A tryptophan, with its broad, flat ring, was the landmark of this site on an NNMT/PNMT/TEMT family protein from Rhabditomorpha. Against that target we had a 68-residue minibinder, altered by swaps that a script chose. However plausible they seem, the structures and binding effects here were all computed, not measured.

The target: MTVNIETQTNASDESSFPIVQNIPTEVVRELNGEKLLDRTTFFTEFSTNAYLEDFYTKVDDPAMQMVLTFLPNIVARLGKVDKMLDFGAGPTIHVAACFREMANEIHLADYLPQNRDELYRWVNNESKFDWSIPLKMILTREGQSWDKLPNVEQETRDKIVDIYHCDVFSNPSVDCPKDLFGQFDALVTIFCVEYCCNTLAEYYSAIKNIATAVKPGGHMIYGGVFEETWCSFGGRKFTCLYITKEIMLDALAKAGFYVDESDRGCVLYEINGMFMVCAKKQL

The starting binder: MSKKEELQEAYELYRSSSGFLTNKQMKKLFEYNKKLTKILLEDPDMDDDEWEKARKQLEDEIDKDIID

Co-folded model of the target and the binder:
Amino acid sequence: MTVNIETQTNASDESSFPIVQNIPTEVVRELNGEKLLDRTTFFTEFSTNAYLEDFYTKVDDPAMQMVLTFLPNIVARLGKVDKMLDFGAGPTIHVAACFREMANEIHLADYLPQNRDELYRWVNNESKFDWSIPLKMILTREGQSWDKLPNVEQETRDKIVDIYHCDVFSNPSVDCPKDLFGQFDALVTIFCVEYCCNTLAEYYSAIKNIATAVKPGGHMIYGGVFEETWCSFGGRKFTCLYITKEIMLDALAKAGFYVDESDRGCVLYEINGMFMVCAKKQL
Amino acid sequence: MSKKEELQEAYELYRSSSGFLTNKQMKKLFEYNKKLTKILLEDPDMDDDEWEKARKQLEDEIDKDIID
């Protein structure tokens, strides 16, 4: 049973009304004769090196341009926090770098051991990947001079407390010390949830599981894409769950998160089907 | 606030990560940031002074677009 989410709703009569009850129970597995890989293949098919090369060497793709434009501004709006968590960090440190001056503690988490190994290498100054291009763009967005580039890396390293395993389908969703779970003031998750989930039911569950890591009154910064069904890197094509703005906001609300107009950090930015939202968790 | 003052404020917010930008302003910043990325990729090793000069030239072009 398959629902073509990209099919235009017929607005001409009641037949376009949501009496179509077919909800995707599995991801689309082919695109133009090519296999789409889902989360079950990540251990073998997610190449850390290809991910870094394709997205972080030049950062000229639209998704990275959105992140490097939106995130520094949202962090500045949010201001100082005590503990932050990057949930689904992959092998990347640009989110941590954006928080180096605003967070007392930076915590990283990812599902894949190959990504956590790269994060450990970077923290220990053993990574071979050159972060200078993304970090220069971050400094530029912050209004800071590039001569601070060495300070960015060292300040970020000094703030990183630890690197954890995480799983959007677990509760607790982060394998961190018990006294930290539910105590994060800010959680960042970018291009994670819609790539891990094969159904909307899984999406709602994943958002709820992630949300439990955030303390009441804390914030979630969530970046992703609307109305897309796949992505690619390293010569591989991966599934993406088709979500809408209405679905995303509903999942956040059901997990206790709102874009509270009275809160200075709260905002929703969108461009070209990409988004970044900062939402506050209910007290 | 005059139109010039609004443009200058937008530039200052653009140069800082501490602004309350509207979605429309953030979309403009996105397009500007794409141009800055191109400049950086053309000469990744330029020093801070060269970068500031390239940025200022782009800012002057944006001022003309906003005023026009």

That tryptophan, the target's Trp146, met the binder's Leu40, Met46, Asp48 and Trp51. The binder's second helix lay along the target's Gln65, Thr69 and Met137, and the loop before it reached the target's Arg77 and Tyr269. Each step was compared with the baseline, the best design up to that point.

## Step 1: Arg15 and Leu21

We began with the binder's arginine 15 to leucine and leucine 21 to tyrosine. Arg15, in the first helix, grazed the target's Glu142 and Gly143; Leu21, in the loop, made a backbone hydrogen bond to Tyr269. Predicted affinity stayed about level, leaving the baseline unchanged. Leu15 found no lasting partner, while Tyr21 kept the bond and added contact with the target's Asn73, to no evident benefit.

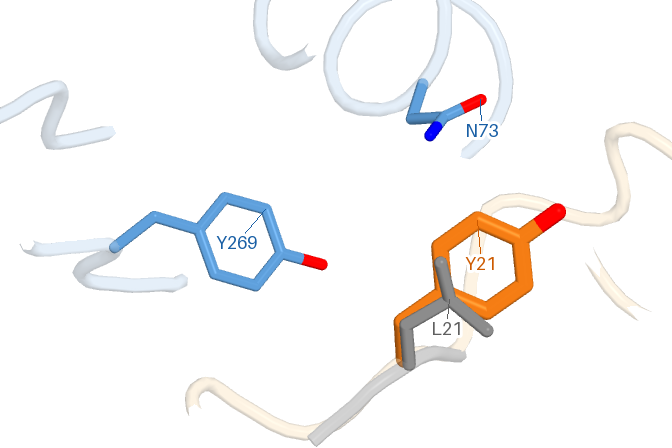
Leucine 21 to tyrosine near Asn73 and Tyr269, with the old side chain gray, the new one orange and target residues blue. Only one of the repeated predictions is pictured each time, with dashes for its possible hydrogen bonds; the discussion ignores those that don't recur across predictions.

## Step 2: Leu21 and Lys27

Next came leucine 21 to valine and lysine 27 to methionine. Lys27, in the second helix, rested on the target's Ile271. This variant was predicted to be a far weaker binder. Val21 touched Tyr269 without the backbone bond, and Met27 hardly reached Ile271. Either loss could have mattered.

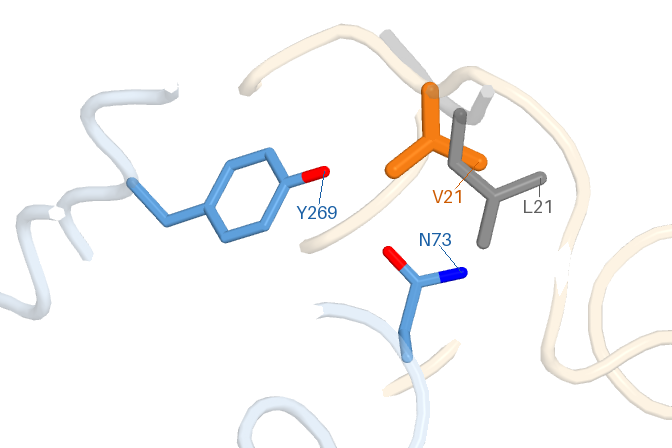
Leucine 21 to valine, beside the target's Asn73 and Tyr269.

## Step 3: Tyr14 and Thr37

This step paired tyrosine 14 to glutamate with threonine 37 to arginine. Tyr14 hydrogen-bonded to the target's Arg141; Thr37, in the second helix, bonded to Gln65 and touched Val59 and Asp60. Predicted binding headed sharply downward. Arg37 formed a salt bridge with Asp60, but Glu14 scarcely met Arg141, and the binder's Lys34 lost Gln65. Perhaps the long arginine disturbed a close fit, or the tyrosine was missed.

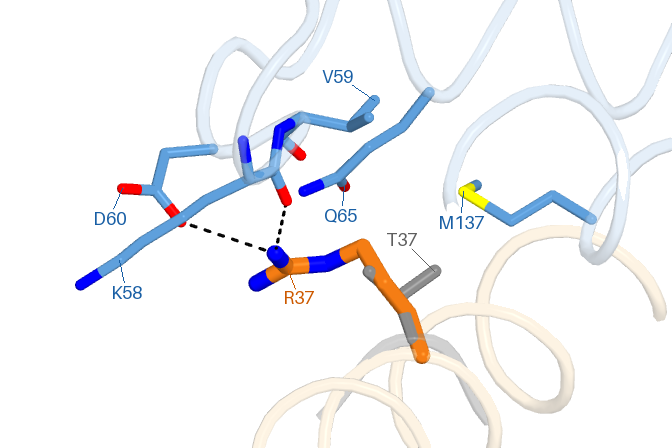
Threonine 37 to arginine, among the target's Lys58, Val59, Asp60, Gln65 and Met137.

## Step 4: Arg15 and Leu40

Here we had arginine 15 to tyrosine and leucine 40 to tyrosine. Leu40, late in the second helix, nestled among the target's Ile133, Lys136, Met137 and Trp146. The bottom line was poorer predicted binding. Tyr15 only skimmed the target, and Tyr40 kept just Ile133 and Trp146, suggesting that leucine fitted this greasy patch more readily.

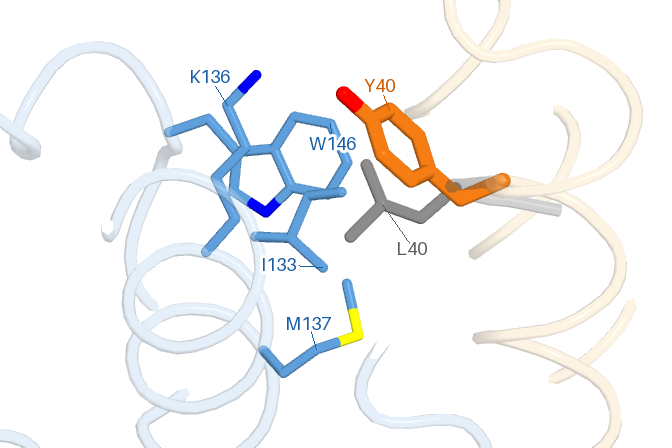
Leucine 40 to tyrosine, among the target's Ile133, Lys136, Met137 and Trp146.

## Step 5: Asp48 and Trp51

The third helix received aspartate 48 to tyrosine and tryptophan 51 to leucine. Asp48 hydrogen-bonded to the target's Ser145 and the backbone of Trp146, while Trp51 lay against Thr140 and Trp146. Computed affinity fell. Tyr48 replaced hydrogen bonds with simple contact, and Leu51 lost Thr140, probably being too small to span both partners.

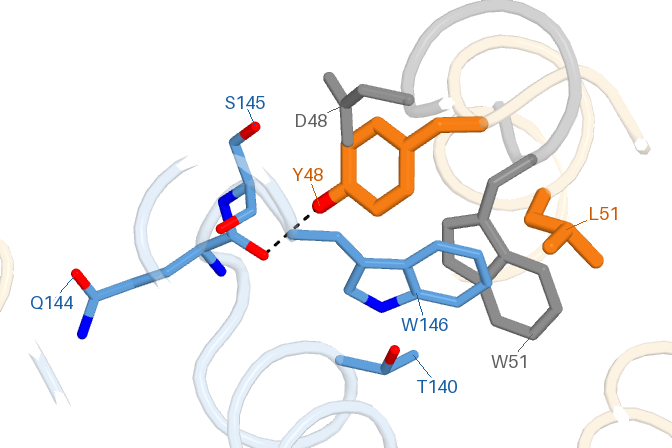
Aspartate 48 to tyrosine and tryptophan 51 to leucine, near the target's Thr140, Ser145 and Trp146.

## Step 6: Phe20 and Asn33

Then came phenylalanine 20 to tyrosine and asparagine 33 to tryptophan. Phe20, in the loop, leaned on the target's Arg77 and Arg264; Asn33, midway along the second helix, hydrogen-bonded to Thr69 and Arg141. The result was modelled as a much weaker binder. Tyr20 kept only Arg77. Trp33 spread across Thr69, Met137, Thr140 and Arg141, but its neighbors in the helix lost contacts, possibly displaced by its bulk.

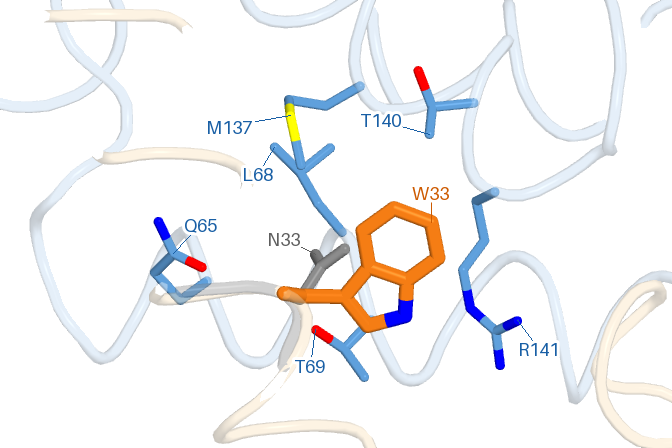
Asparagine 33 to tryptophan, with the target's Thr69, Met137, Thr140 and Arg141.

## Step 7: Ser17 and Asp48

Serine 17 to isoleucine, at a loop position touching the target's Glu142, accompanied aspartate 48 to tyrosine. Predicted binding showed no real movement. Ile17 had no stable contact, and Tyr48 again lay on Ser145 and Trp146. Its being tolerated here pointed to the missing tryptophan as the likelier trouble in step 5.

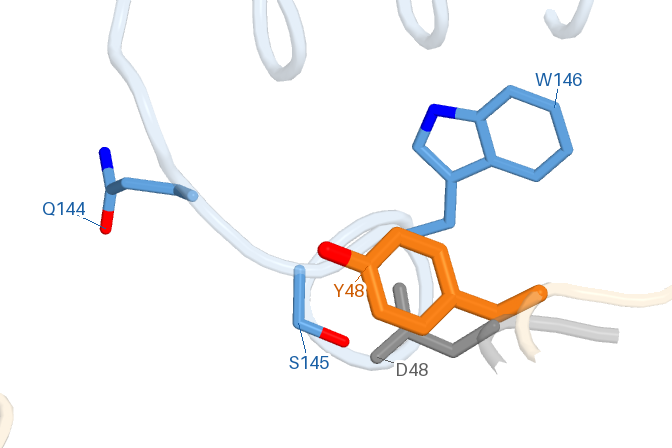
Aspartate 48 to tyrosine, beside the target's Gln144, Ser145 and Trp146.

## Step 8: Arg15 and Leu41

The next swaps were arginine 15 to threonine and leucine 41 to glutamine. Leu41, in the second helix, touched the target's Lys58, Asp60 and Ile133. The verdict was poorer computed binding. Thr15 stayed as marginal as the arginine. Gln41 hydrogen-bonded to the backbone of Lys58 but gave up the other two partners, so lost nonpolar packing was a plausible cause.

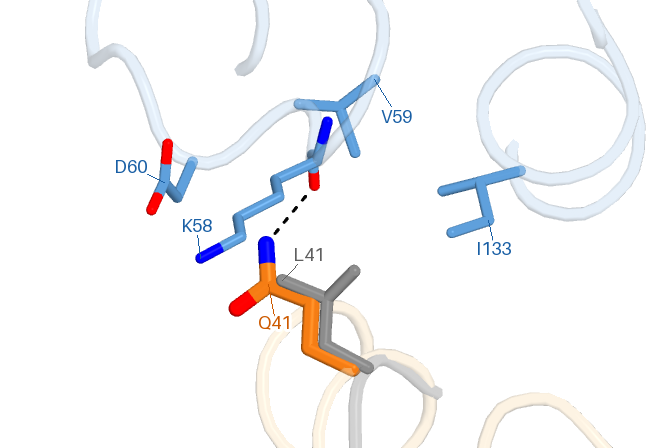
Leucine 41 to glutamine, near the target's Lys58, Asp60 and Ile133.

## Step 9: Leu21 and Met26

Leucine 21 to valine returned, with methionine 26 to isoleucine. Met26, early in the second helix, reached the target's Thr69, Phe70, Asn73 and Tyr269. Predicted affinity fell steeply. Ile26 kept only the two aromatic partners, and Val21 again lacked the backbone bond. Two large losses now shared that valine, making it a suspect, though it had not been tested alone.

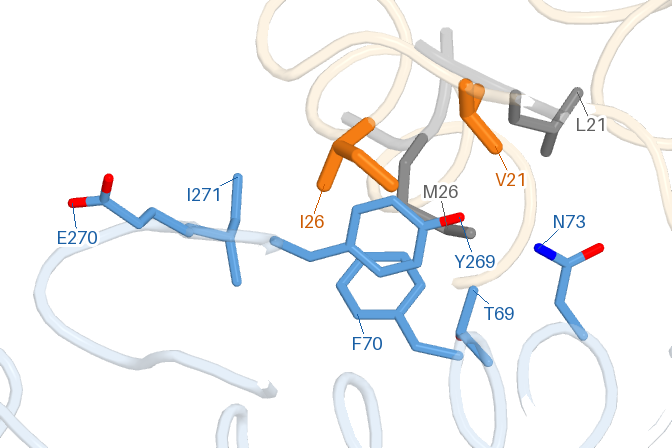
Methionine 26 to isoleucine and leucine 21 to valine, with the target's Thr69, Phe70, Asn73 and Tyr269.

## Step 10: Met46 and Trp51

Methionine 46 to phenylalanine, in the loop before the third helix, came with tryptophan 51 to tyrosine. Both old residues touched the target's Trp146. This was a far weaker binder in the prediction. The new rings kept the same partners, but the binder's Leu40 and Leu41 both lost Ile133, and Leu40 lost Met137. Reshaping the cluster may have pried those leucines away.

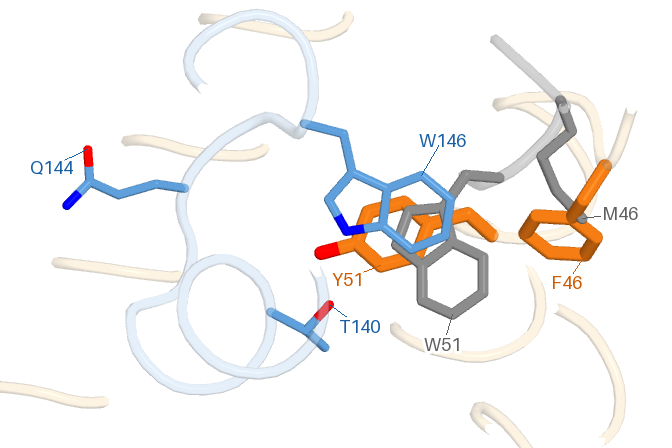
Tryptophan 51 to tyrosine and methionine 46 to phenylalanine, near the target's Thr140 and Trp146.

## Step 11: Ser17 and Met26

Now we had serine 17 to glycine and methionine 26 to valine. The serine touched the target's Glu142, the methionine the patch around Phe70. Predicted binding moved upward, and both swaps entered the baseline.

Val26 kept Phe70 and Tyr269, and the backbone of Gly17 bonded to the target's Arg264. The binder's Tyr14 gained hydrogen bonds to Thr69 and Asn73, while its Leu21 and Asn23 lost theirs to the target. A flexible glycine and a smaller side chain may together have let this end resettle.

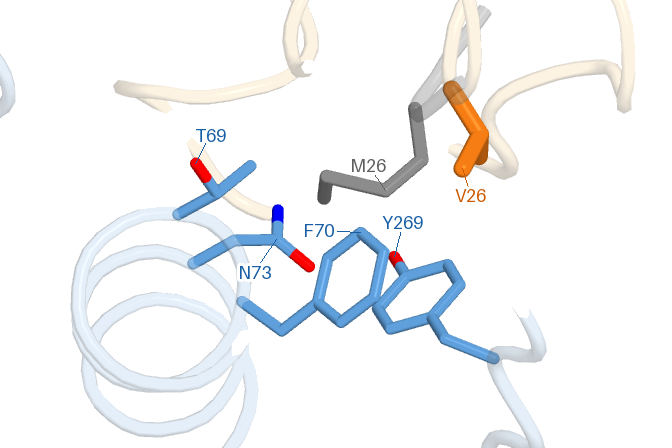
Methionine 26 to valine, among the target's Thr69, Phe70, Asn73 and Tyr269.

## Step 12: Arg15 and Leu40

Arginine 15 to tyrosine and leucine 40 to tyrosine were repeated on this baseline. Arg15 now hydrogen-bonded to the target's backbone at Thr140 and Arg141, and Leu40 had its original partners. The upshot was much poorer predicted binding. Tyr15 touched only Glu142, Tyr40 lost Lys136, and the binder's Met46 left Trp146. The penalty may have exceeded step 4's because the arginine had more to lose.

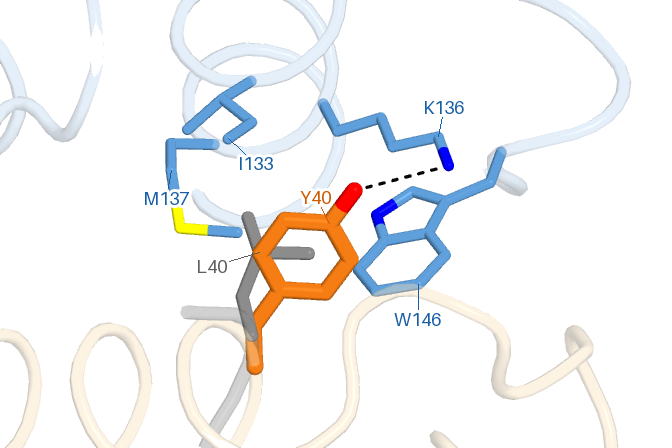
Leucine 40 to tyrosine, beside the target's Ile133, Lys136, Met137 and Trp146.

## Step 13: Asn33 and Asp48

Next were asparagine 33 to phenylalanine and aspartate 48 to asparagine. Asn33 bonded to the target's Thr69 and touched Arg141; Asp48 bonded to Ser145 but sat near the negative Asp147. Predicted affinity rose, and both swaps were carried forward.

Phe33 lay against Thr69 and Arg141, and Asn48 bonded to Ser145 and the Trp146 backbone. The binder's Tyr11 gained bonds to the target's backbone as Arg15 lost its own. A flat ring can suit an arginine's face, and a neutral amide avoids charge repulsion; either could have helped.

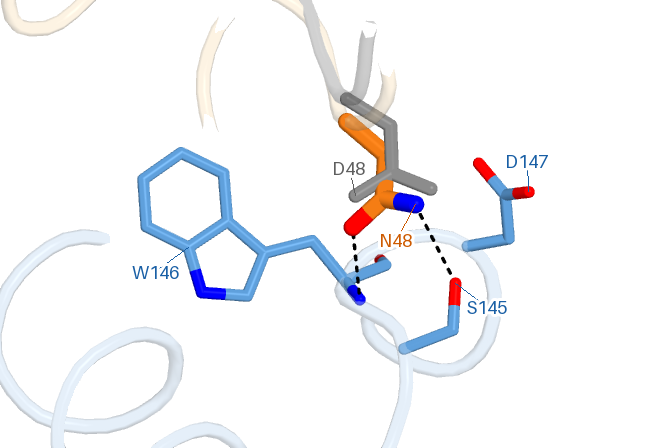
Aspartate 48 to asparagine, with the target's Ser145, Trp146 and Asp147.

## Step 14: Leu40 and Trp51

Leucine 40 to tyrosine was joined by tryptophan 51 to phenylalanine. Leu40 touched the target's Lys136, Met137 and Trp146, and Trp51 now also hydrogen-bonded to Thr140. The variant was predicted to bind about equally well and was not kept. Tyr40 added Ile133 and a bond to Lys136, while Phe51 kept the packing without the bond. Gains and losses may have cancelled.

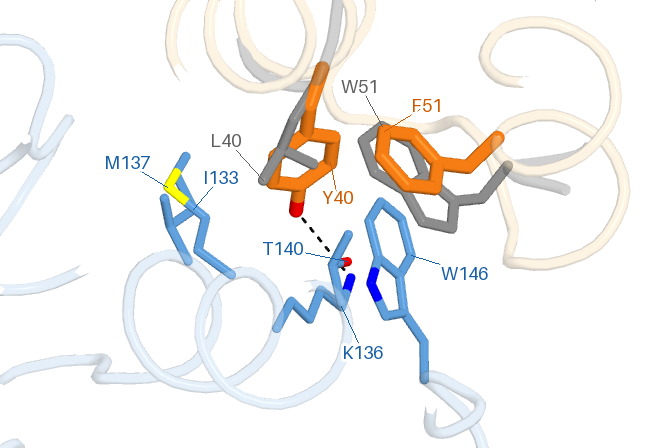
Leucine 40 to tyrosine and tryptophan 51 to phenylalanine, near the target's Ile133, Lys136, Thr140 and Trp146.

## Step 15: Phe20 and Asn48

Phenylalanine 20 to proline came with asparagine 48 to tyrosine. Phe20 rested on the target's Arg77, and Asn48 bonded to Ser145 and Trp146. Computed binding moved neither way appreciably, so the baseline stood. Pro20 merely brushed the target, and Tyr48 kept its partners without hydrogen bonds. The contacts did not explain why these losses cost so little.

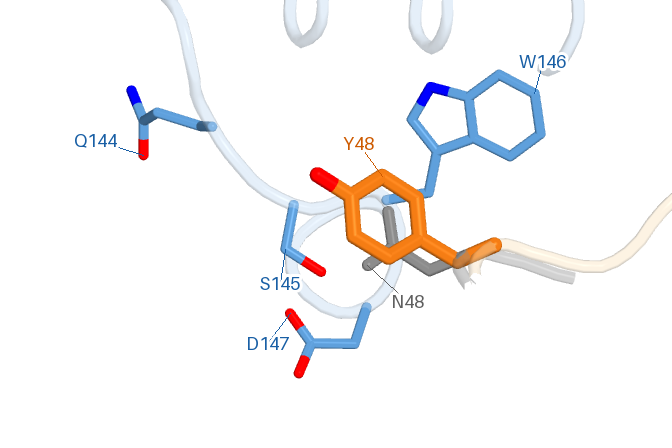
Asparagine 48 to tyrosine, beside the target's Ser145, Trp146 and Asp147.

## Step 16: Asn48 and Trp51

Asparagine 48 to tyrosine was then combined with tryptophan 51 to phenylalanine, replacing two hydrogen-bonding side chains beside the target's Trp146. The bottom line was essentially unaffected predicted binding, and neither swap was kept. Both rings preserved the packing but not the bonds, suggesting that covering this surface could suffice.

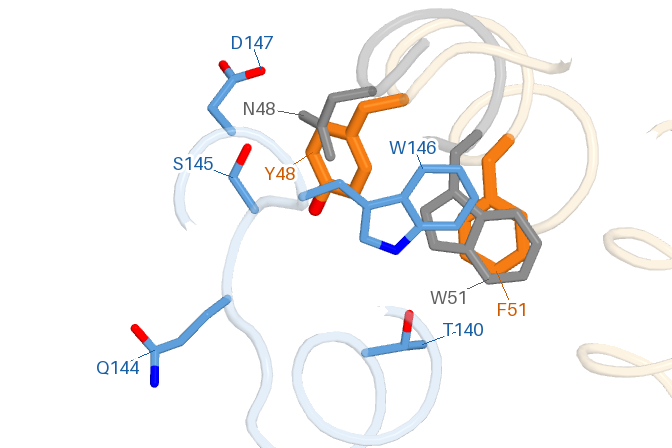
Asparagine 48 to tyrosine and tryptophan 51 to phenylalanine, with the target's Thr140, Ser145 and Trp146.

## Step 17: Phe20 and Phe33

Here the swaps were phenylalanine 20 to glutamate and phenylalanine 33 to isoleucine. The first ring touched the target's Arg77, the second Thr69 and Arg141. Predicted affinity dropped sharply. Glu20 formed a salt bridge with Arg77 and Ile33 kept both partners, though the binder's Thr37 lost Asp60. Perhaps branched isoleucine was a poor substitute for a ring, or the salt bridge did not repay stripping water from glutamate.

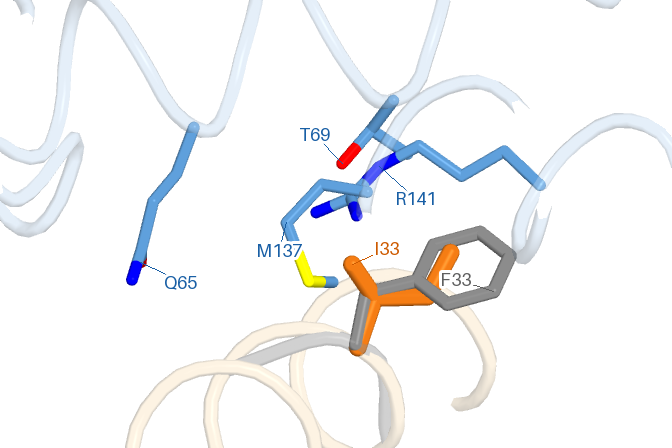
Phenylalanine 33 to isoleucine, among the target's Gln65, Thr69, Met137 and Arg141.

## What this target wanted

The best design came from step 13 and was predicted to bind far better than the start. It carried serine 17 to glycine, methionine 26 to valine, asparagine 33 to phenylalanine and aspartate 48 to asparagine.

Its sequence: MSKKEELQEAYELYRSGSGFLTNKQVKKLFEYFKKLTKILLEDPDMDNDEWEKARKQLEDEIDKDIID

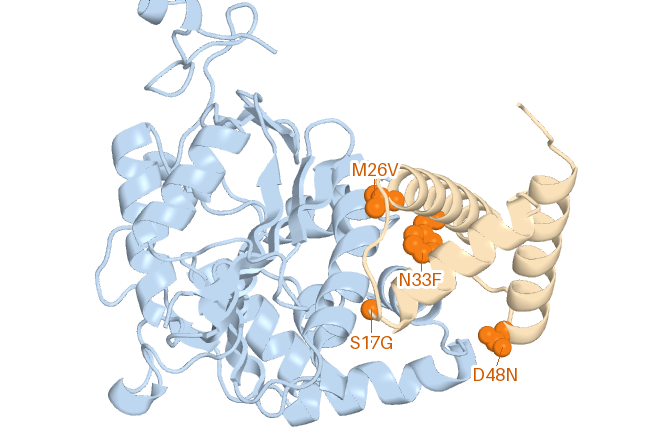
The final complex, with the target pale blue, the binder pale orange and side chains that differ from the start as orange spheres.

Because swaps came in pairs, preferences at single positions remained inferences. The predictions favored a largely nonpolar face on the binder's second helix: compact Val26 against the target's Phe70 and Tyr269, Phe30 against Met66 and Ile271, and Phe33 against Thr69 and Arg141. Farther along, they favored small, polar Thr37 at Gln65, and leucines at 40 and 41 near Met137 and Ile133.

Around the target's Trp146, they favored keeping the binder's Met46, with a neutral residue at 48 and tryptophan or phenylalanine at 51. At the other end, the binder's Tyr11 and Tyr14 supplied hydrogen bonds, with glycine at 17 in the adjoining loop.

The predictions argued against pairs containing valine at 21, tryptophan or isoleucine at 33, arginine at 37, glutamine at 41, or leucine or tyrosine at 51, and tyrosine at 40 was neutral at best. Both variants that gained a salt bridge were predicted to bind far worse, so an attractive new contact had to be weighed against everything that shifted around it.